# Mutating a minibinder against a Chloroflexota DUF433 protein

The target is a DUF433 domain-containing protein from Chloroflexota.

Target sequence: MSTVMLSKTTYQRLQRKAQKSARTPDQVADELLRQQLAPKHAYIEVVEKITGPQAMIKGTRIPVSIIIGYLRMGETPESLVENILPHLTLAQVYDALSYYHDHQDEVEQELMENTEEYGRAYLRKHLGEEGYLRVTGQAK

Starting binder sequence: SNLPKLSAEEALEIFEGLYDIASGDPHKNAGLFEMLVNYLLENSELSDDDKRYIRDGFEDWKREYL

Co-folded model of the target and the binder:
């Protein structure tokens, strides 16, 4: 087993983060270091959402999965930047593609979770069947 | 109806959760998200400030994603 010496302040931050997420300090440190030591995608960040982690273009609310979804519908990076998501640059769009190819399983899971079926299941889970039916106008 | 009322905390959590889910495919999910928003805005457990947060949040979401 290998060890690393940390400053007191760094260790305290690890402890607080570990307690907050029900992980050990070792797990938090390993996860953070793997993230920082892996190849970077300069325009992508992973954001913790209530529904789980989601890769997004930095400084926007545009997930990588949205970019992939548009491309699957036949759009090109150029048409996205020109007509659909004009606040993005080609560098950001191509970096999202690069991220996707490095993290295909993660992004494919997000694409599945973007379906209306998934949203309906989420509502059933949190509202119960009767609440769900009232939201959707199906309650008697 | 005897449907249990959502607490304000529960309502806001569900709103934010579907906000995130709907952001993943806005055009397909906008209808479902609007249905949830309309349902939540009728919840007597929500303050006027909470309802404004939800209403404004949905309008902002539509502007950003649709």
């Amino acid at each position: 087993m290998s060890t690393v010496m940390l400053s007191k302040t760094t260790y305290q931050r690890l402890q607080r983060k570990a307690q907050k997420s029900a992980r050990t300090p070792d797990q938090v440190a390993d996860e953070l270091l793997r993230q920082q030591l892996a190849p970077k995608h300069a325009y992508i960040e992973v954001v913790e959402k209530i529904t789980g982690p989601q890769a997004m273009i930095k400084g926007t609310r545009i997930p990588v999965s949205i970019i992939i979804g548009y491309l699957r519908m036949g759009e090109t990076p150029e048409s996205l930047v020109e007509n659909i998501l004009p606040h993005l640059t080609l560098a950001q769009v191509y970096d999202a593609l690069s991220y996707y190819h490095d993290h295909q399983d993660e992004v494919e899971q997000e694409l599945m979770e973007n379906t209306e079926e998934y949203g309906r299941a989420y509502l059933r889970k949190h509202l119960g069947e009767e609440g769900y039916l009232r939201v959707t106008g199906q309650a008697k | 109806s005897n449907l249990p009322k959502l607490s304000a905390e529960e309502a806001l959590e569900i709103f934010e959760g579907l906000y995130d889910i709907a952001s993943g495919d806005p055009h397909k999910n906008a209808g479902l998200f609007e249905m949830l928003v309309n349902y939540l805005l009728e919840n007597s457990e929500l303050s006027d400030d909470d309802k404004r947060y939800i209403r404004d949040g949905f309008e902002d979401w539509k502007r950003e994603y649709l």

All structures and binding outcomes described here are computed, and none has been checked by experiment.

## Contacts with the target's C-terminal region and I50

The first mutant combines S1M and M35E. Binder S1 only grazes target E130 and R134, while M35, in helix 2, rests on target V135 and T136. Predicted binding is reduced, so the starting design remains the parent sequence. The mutant cannot be placed reliably on the target. A charge against valine and threonine is a plausible cause, though S1M may contribute.

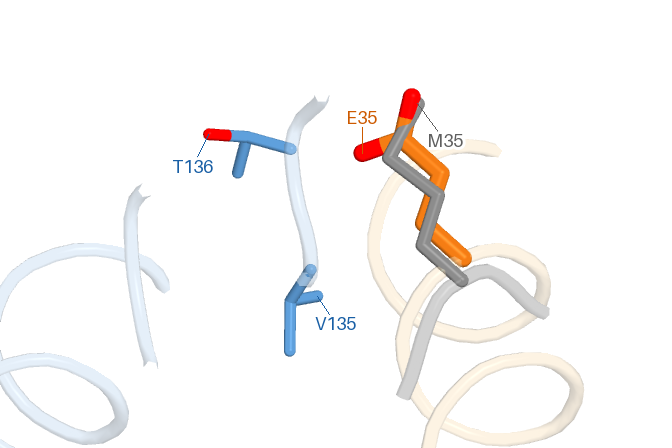
M35E beside target V135 and T136, with the old side chain gray, the new one orange and target residues blue. Throughout, dashed lines are the polar contacts of just the one model drawn; the text follows the consensus of the predictions, so the two can differ.

E13R and E16I alter helix 1, where both glutamates brush target I50 and E13 also reaches target Y122. The pair ranks lower than the parent sequence. No dependable complex emerges, and such light original contacts do not explain why.

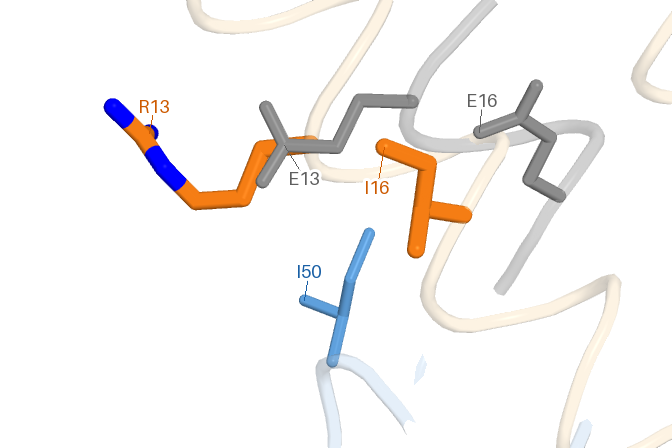
E13R and E16I near target I50.

## Around target N114 and E116

G24E comes with A30I. The backbone of binder G24, at the end of helix 1, hydrogen-bonds to target N114, while A30 in helix 2 has no lasting partner. The calculation disfavors this mutant and leaves its placement uncertain. The glutamate might be repelled by nearby target E110, but its effect cannot be separated from that of A30I.

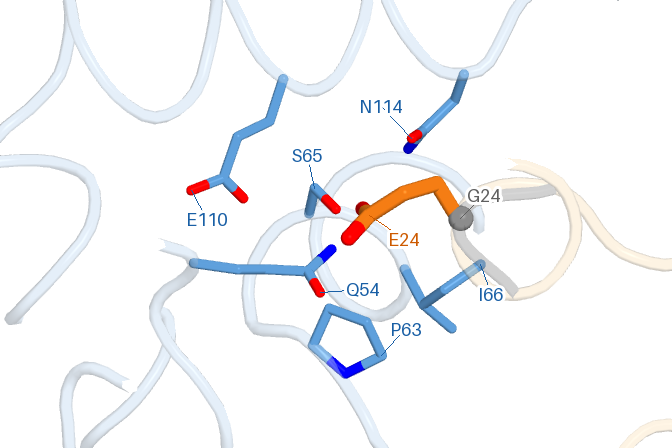
G24E laid onto the parent pose, near target S65, E110 and N114.

K28R and M35F change a binder loop lysine that just reaches target E116 and the helix 2 methionine on target V135 and T136. The mutant scores below the parent sequence, and no reliable binding mode is found. A rigid ring may fit this site less well than flexible methionine, but K28R could also be responsible.

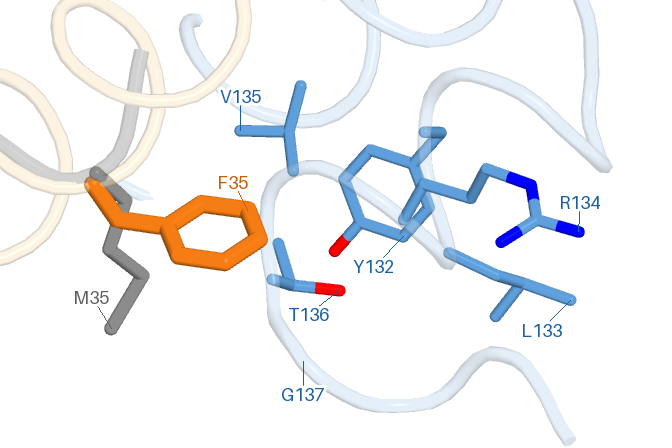
M35F laid onto the parent pose, near target R134, V135 and T136.

D25G removes a binder loop side chain that lies against target N114. Predicted affinity increases, and D25G is carried forward. The glycine only skims target S65, I66 and N114, but binder L18 gains target Y122, and binder N29 hydrogen-bonds to the backbone of target T115. Glycine's backbone freedom probably lets its neighbors settle more closely.

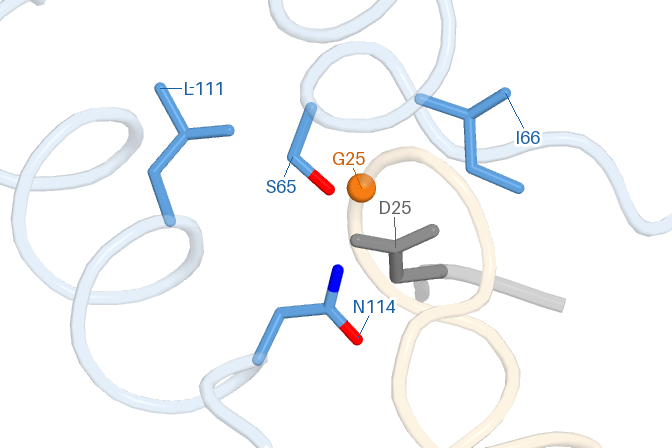
D25G among target S65, I66, L111 and N114.

Next come G17V and N29L. In helix 1, G17 makes glancing contact with target I50, T51 and Y122; in the loop, N29 hydrogen-bonds to the backbone of target N114 and T115. This mutant scores far above the parent sequence and replaces it. V17 now packs against the residues glycine hardly reached, and L29 trades hydrogen bonds for packing on the same partners. Binder D20 gains hydrogen bonds to target T51, and the backbone bond to target N114 passes from binder G24 to I21. Added nonpolar contact likely helps, though this pair alone cannot apportion the credit.

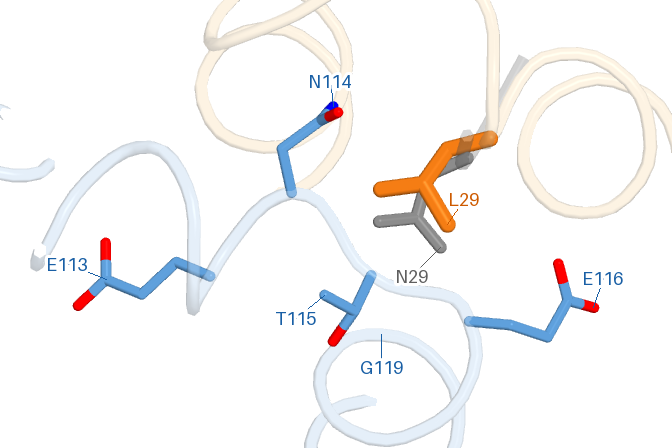
N29L alongside target N114, T115 and E116.

## Helix 1 and its flanking loops

L18F and G25H enlarge a helix 1 leucine seated on target Y122 and L123, and the loop glycine near target S65, I66 and N114. Predicted affinity decreases sharply. F18 meets target G119 and L123 but leaves Y122, H25 scarcely reaches target N114, and binder D20 loses its bonds to the backbone of target I50 and T51. Either ring may be nudging helix 1 out of place.

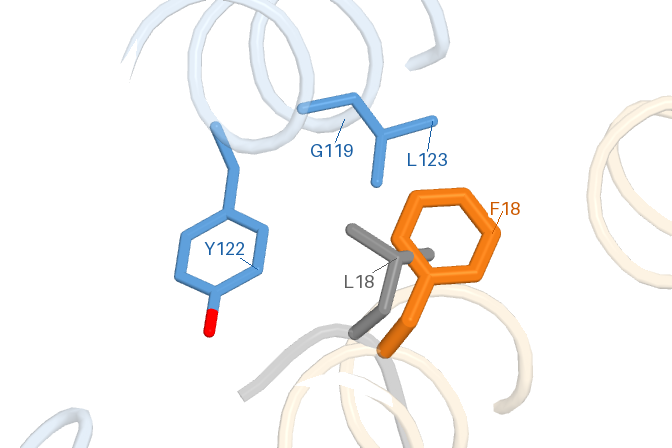
L18F with target G119, Y122 and L123.

E10K reverses the charge of a helix 1 residue with no persistent target contact. The mutant ranks lower. Yet K10 lies against target H126 and hydrogen-bonds to it, and binder I14 regains target L127. The contacts do not account for this result, and a new hydrogen bond is evidently no guarantee of improvement.

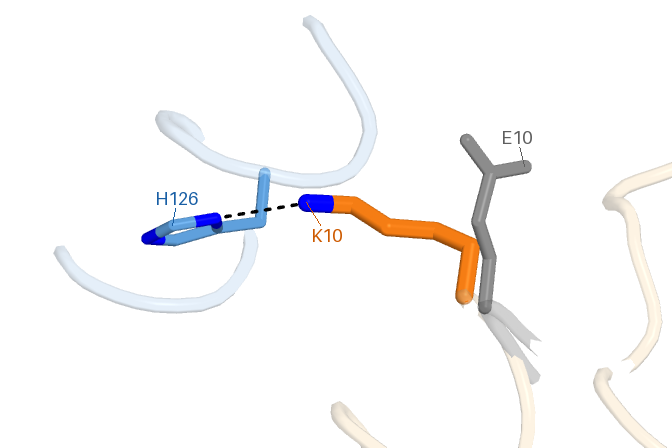
E10K next to target H126.

L3E and I14L change an N-terminal loop leucine resting on target R134 and a helix 1 isoleucine resting on target H126. Predicted binding is essentially unchanged, and neither mutation is kept. E3 adds a salt bridge to R134, L14 switches to target Y122, L123 and L127, and binder D20 loses its bond to the target T51 backbone. The gains and losses may cancel.

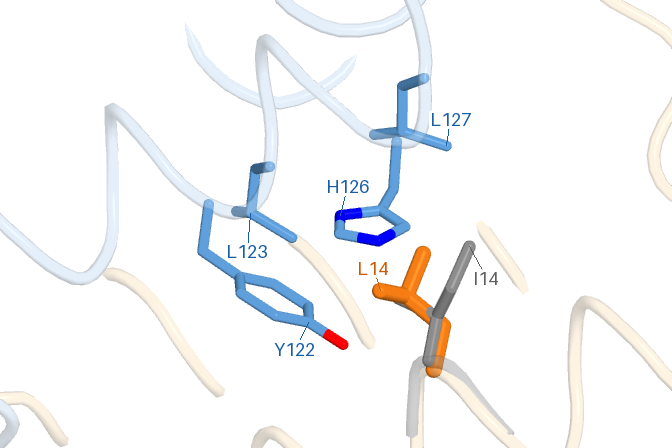
I14L amid target Y122, L123, H126 and L127.

L29S, made alone, shortens the loop leucine that covers target N114 and T115. It is strongly disfavored by the calculation. Serine hydrogen-bonds to the backbone of target E116, but the leucine's packing disappears, as do the bonds from binder D20 to the backbone of target I50 and T51. Together with the earlier asparagine, this suggests that nonpolar bulk serves position 29 better than hydrogen bonding does.

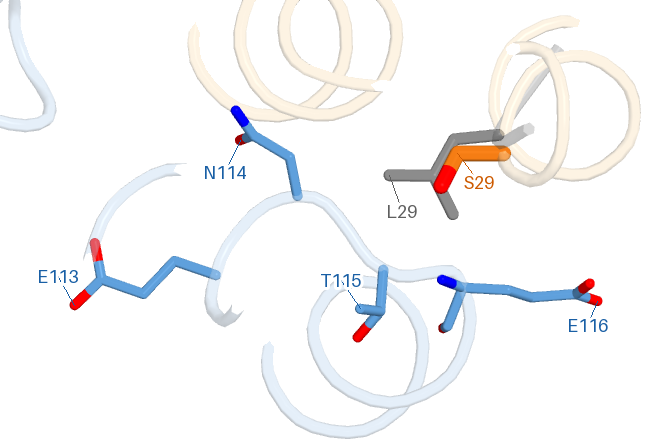
L29S beside target N114, T115 and E116.

E13I and G24T both fall in helix 1. E13 lightly touches target I50 and Y122, and the G24 backbone now hydrogen-bonds to target S65. The mutant scores about level with the parent sequence, which stays. I13 remains peripheral, while T24 keeps the S65 bond, leans on target E110 and bonds to its backbone. Position 24 apparently has room for a side chain, though losses elsewhere, including binder Y65 packing on target R61, may offset any benefit.

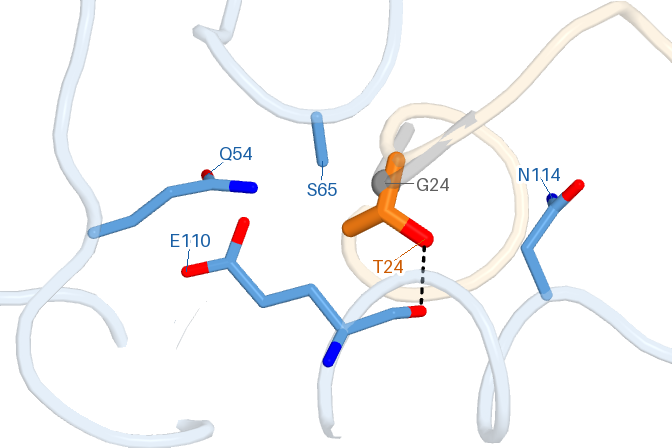
G24T with target Q54, S65, E110 and N114.

V17A and I21A trim helix 1. V17 sits against target I50, T51 and Y122, while I21 contacts target Y118 and bonds through its backbone to target N114. Predicted binding is greatly reduced. A17 retains only Y122, A21 just grazes target E113 and N114, and binder D20 loses its hydrogen bonds to T51. The branched side chains probably fill space that alanine cannot, although their separate contributions are unresolved.

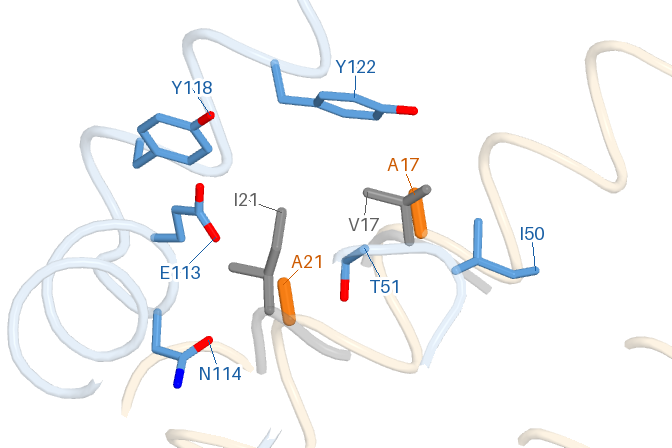
V17A and I21A facing target I50, T51, N114, Y118 and Y122.

## Target R61 and R134

L3R and E64K replace the loop leucine on target R134 and a helix 3 glutamate that forms a salt bridge with target R61. The mutant scores far below the parent sequence. R3 pairs with target E130 but sits close to R134, and K64 puts a positive charge beside R61 where the salt bridge was. Repulsion at either or both target arginines is the likely cause.

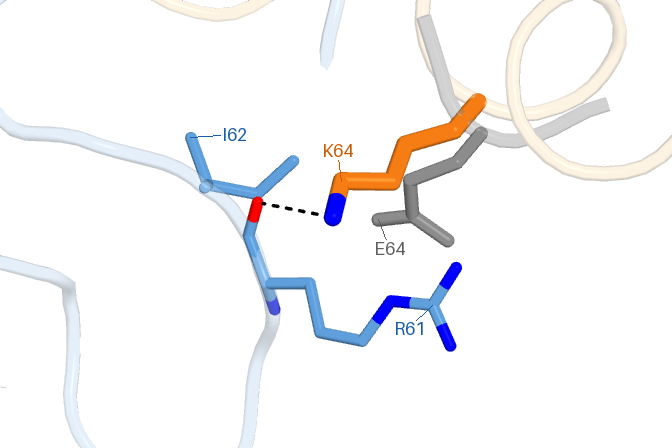
E64K beside target R61 and I62.

## From the end of helix 1 into helix 2

E16A and G24Q change a helix 1 glutamate now lying on target I50 and the glycine whose backbone bonds to target S65. Predicted binding is improved, and both mutations enter the parent sequence. A16 still contacts I50, while Q24 preserves the S65 bond and packs against target E110. A neutral side chain may suit this acidic neighbor, but threonine also reached it without a net gain, so removing the charge beside I50 could matter as much.

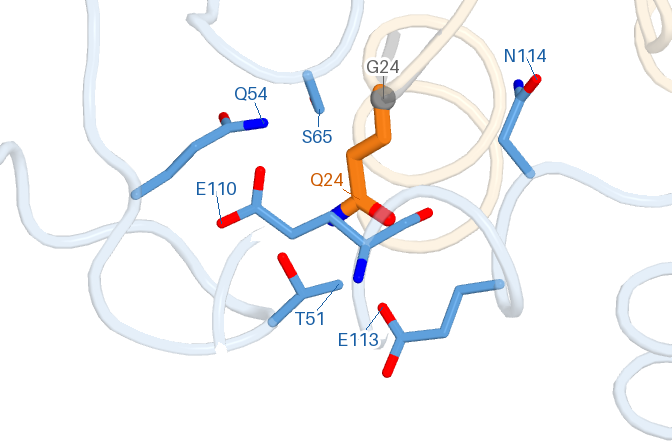
G24Q surrounded by target Q54, S65, E110 and N114.

I14L returns, now with D20P, also in helix 1. I14 touches target H126, while D20 forms a salt bridge with target K49 and hydrogen-bonds to target T51 and the I50 backbone. Predicted affinity decreases steeply. The binder shifts: P20 lands on target I66 and Y70, L14 meets target Y122 and L127, and binder A16 and V17 leave I50. Since I14L was tolerated alongside L3E, suspicion falls on proline, which removes the polar contacts and may distort the helix.

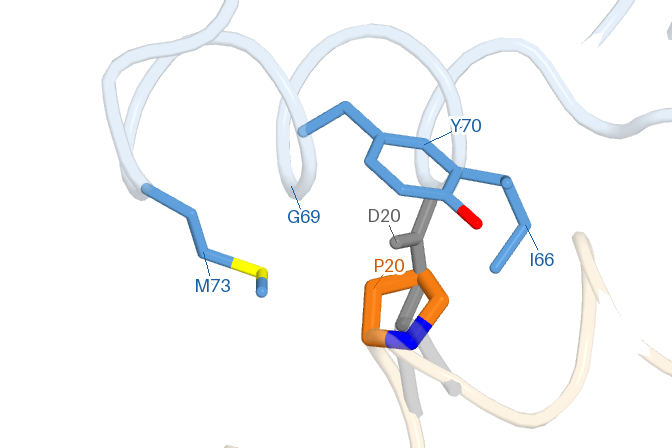
D20P near target I66 and Y70, with the parent binder laid onto the new pose.

L29F and L32R replace the loop leucine on target N114 and T115 and a helix 2 leucine nestled against target G119, R120 and L123. This mutant ranks far lower, and no trustworthy complex is obtained. Arginine would bring a positive charge to a nonpolar contact beside R120, and phenylalanine may be too large, but either explanation is conjecture.

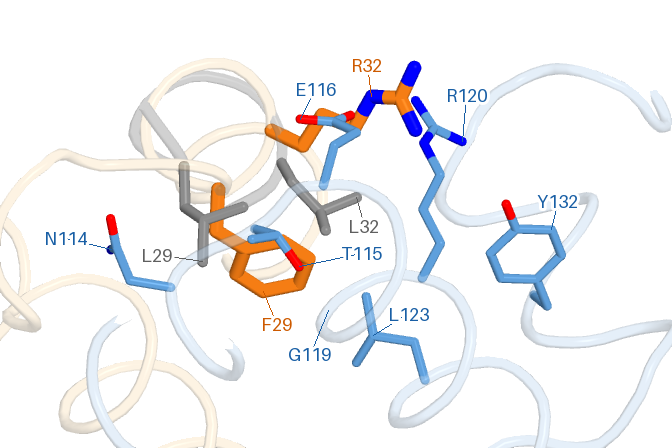
L29F and L32R laid onto the parent pose, near target N114, T115, R120 and L123.

## The interface as a whole

The best design carries E16A, G17V, G24Q, D25G and N29L. It ranks far higher than the start, and its interface is predicted with confidence.

Final binder sequence: SNLPKLSAEEALEIFAVLYDIASQGPHKLAGLFEMLVNYLLENSELSDDDKRYIRDGFEDWKREYL

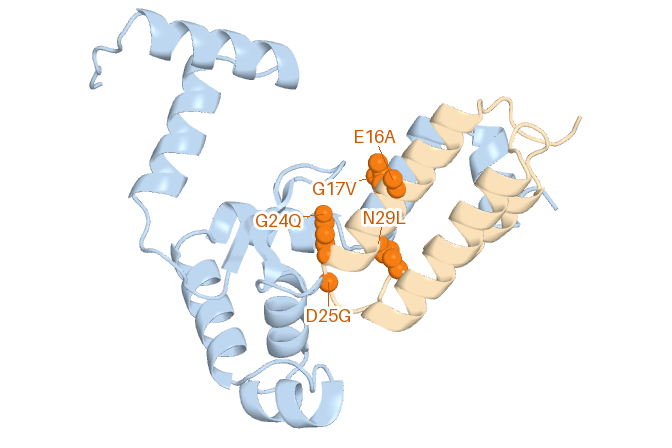
The final complex, with the target pale blue, the binder pale orange and side chains that differ from the start as orange spheres.

The predictions favor a binder face built from medium-sized aliphatic side chains: V17 on target I50 and Y122, L18 on target Y122 and L123, I21 on target Y118, L29 on target N114 and T115, and L32 on target G119, R120 and L123. Binder M35 extends this face to target V135 and T136. The evidence is cleanest for L29, since the others were changed only in pairs.

Around that face, the calculation prefers acids opposite the target's basic residues, with binder D20 at target K49 and T51, and binder E64 at target R61. It favors glycine over aspartate at binder position 25, and alanine at 16 combined with glutamine at 24.

The predictions for paired mutations argue against shrinking the binder's central side chains, swapping in phenylalanine at 18, 29 or 35, charging positions 32 or 35, placing positive charges beside target R61 and R134, and putting proline at binder position 20. An extra hydrogen bond, as from binder K10 or S29, is not enough to improve predicted binding.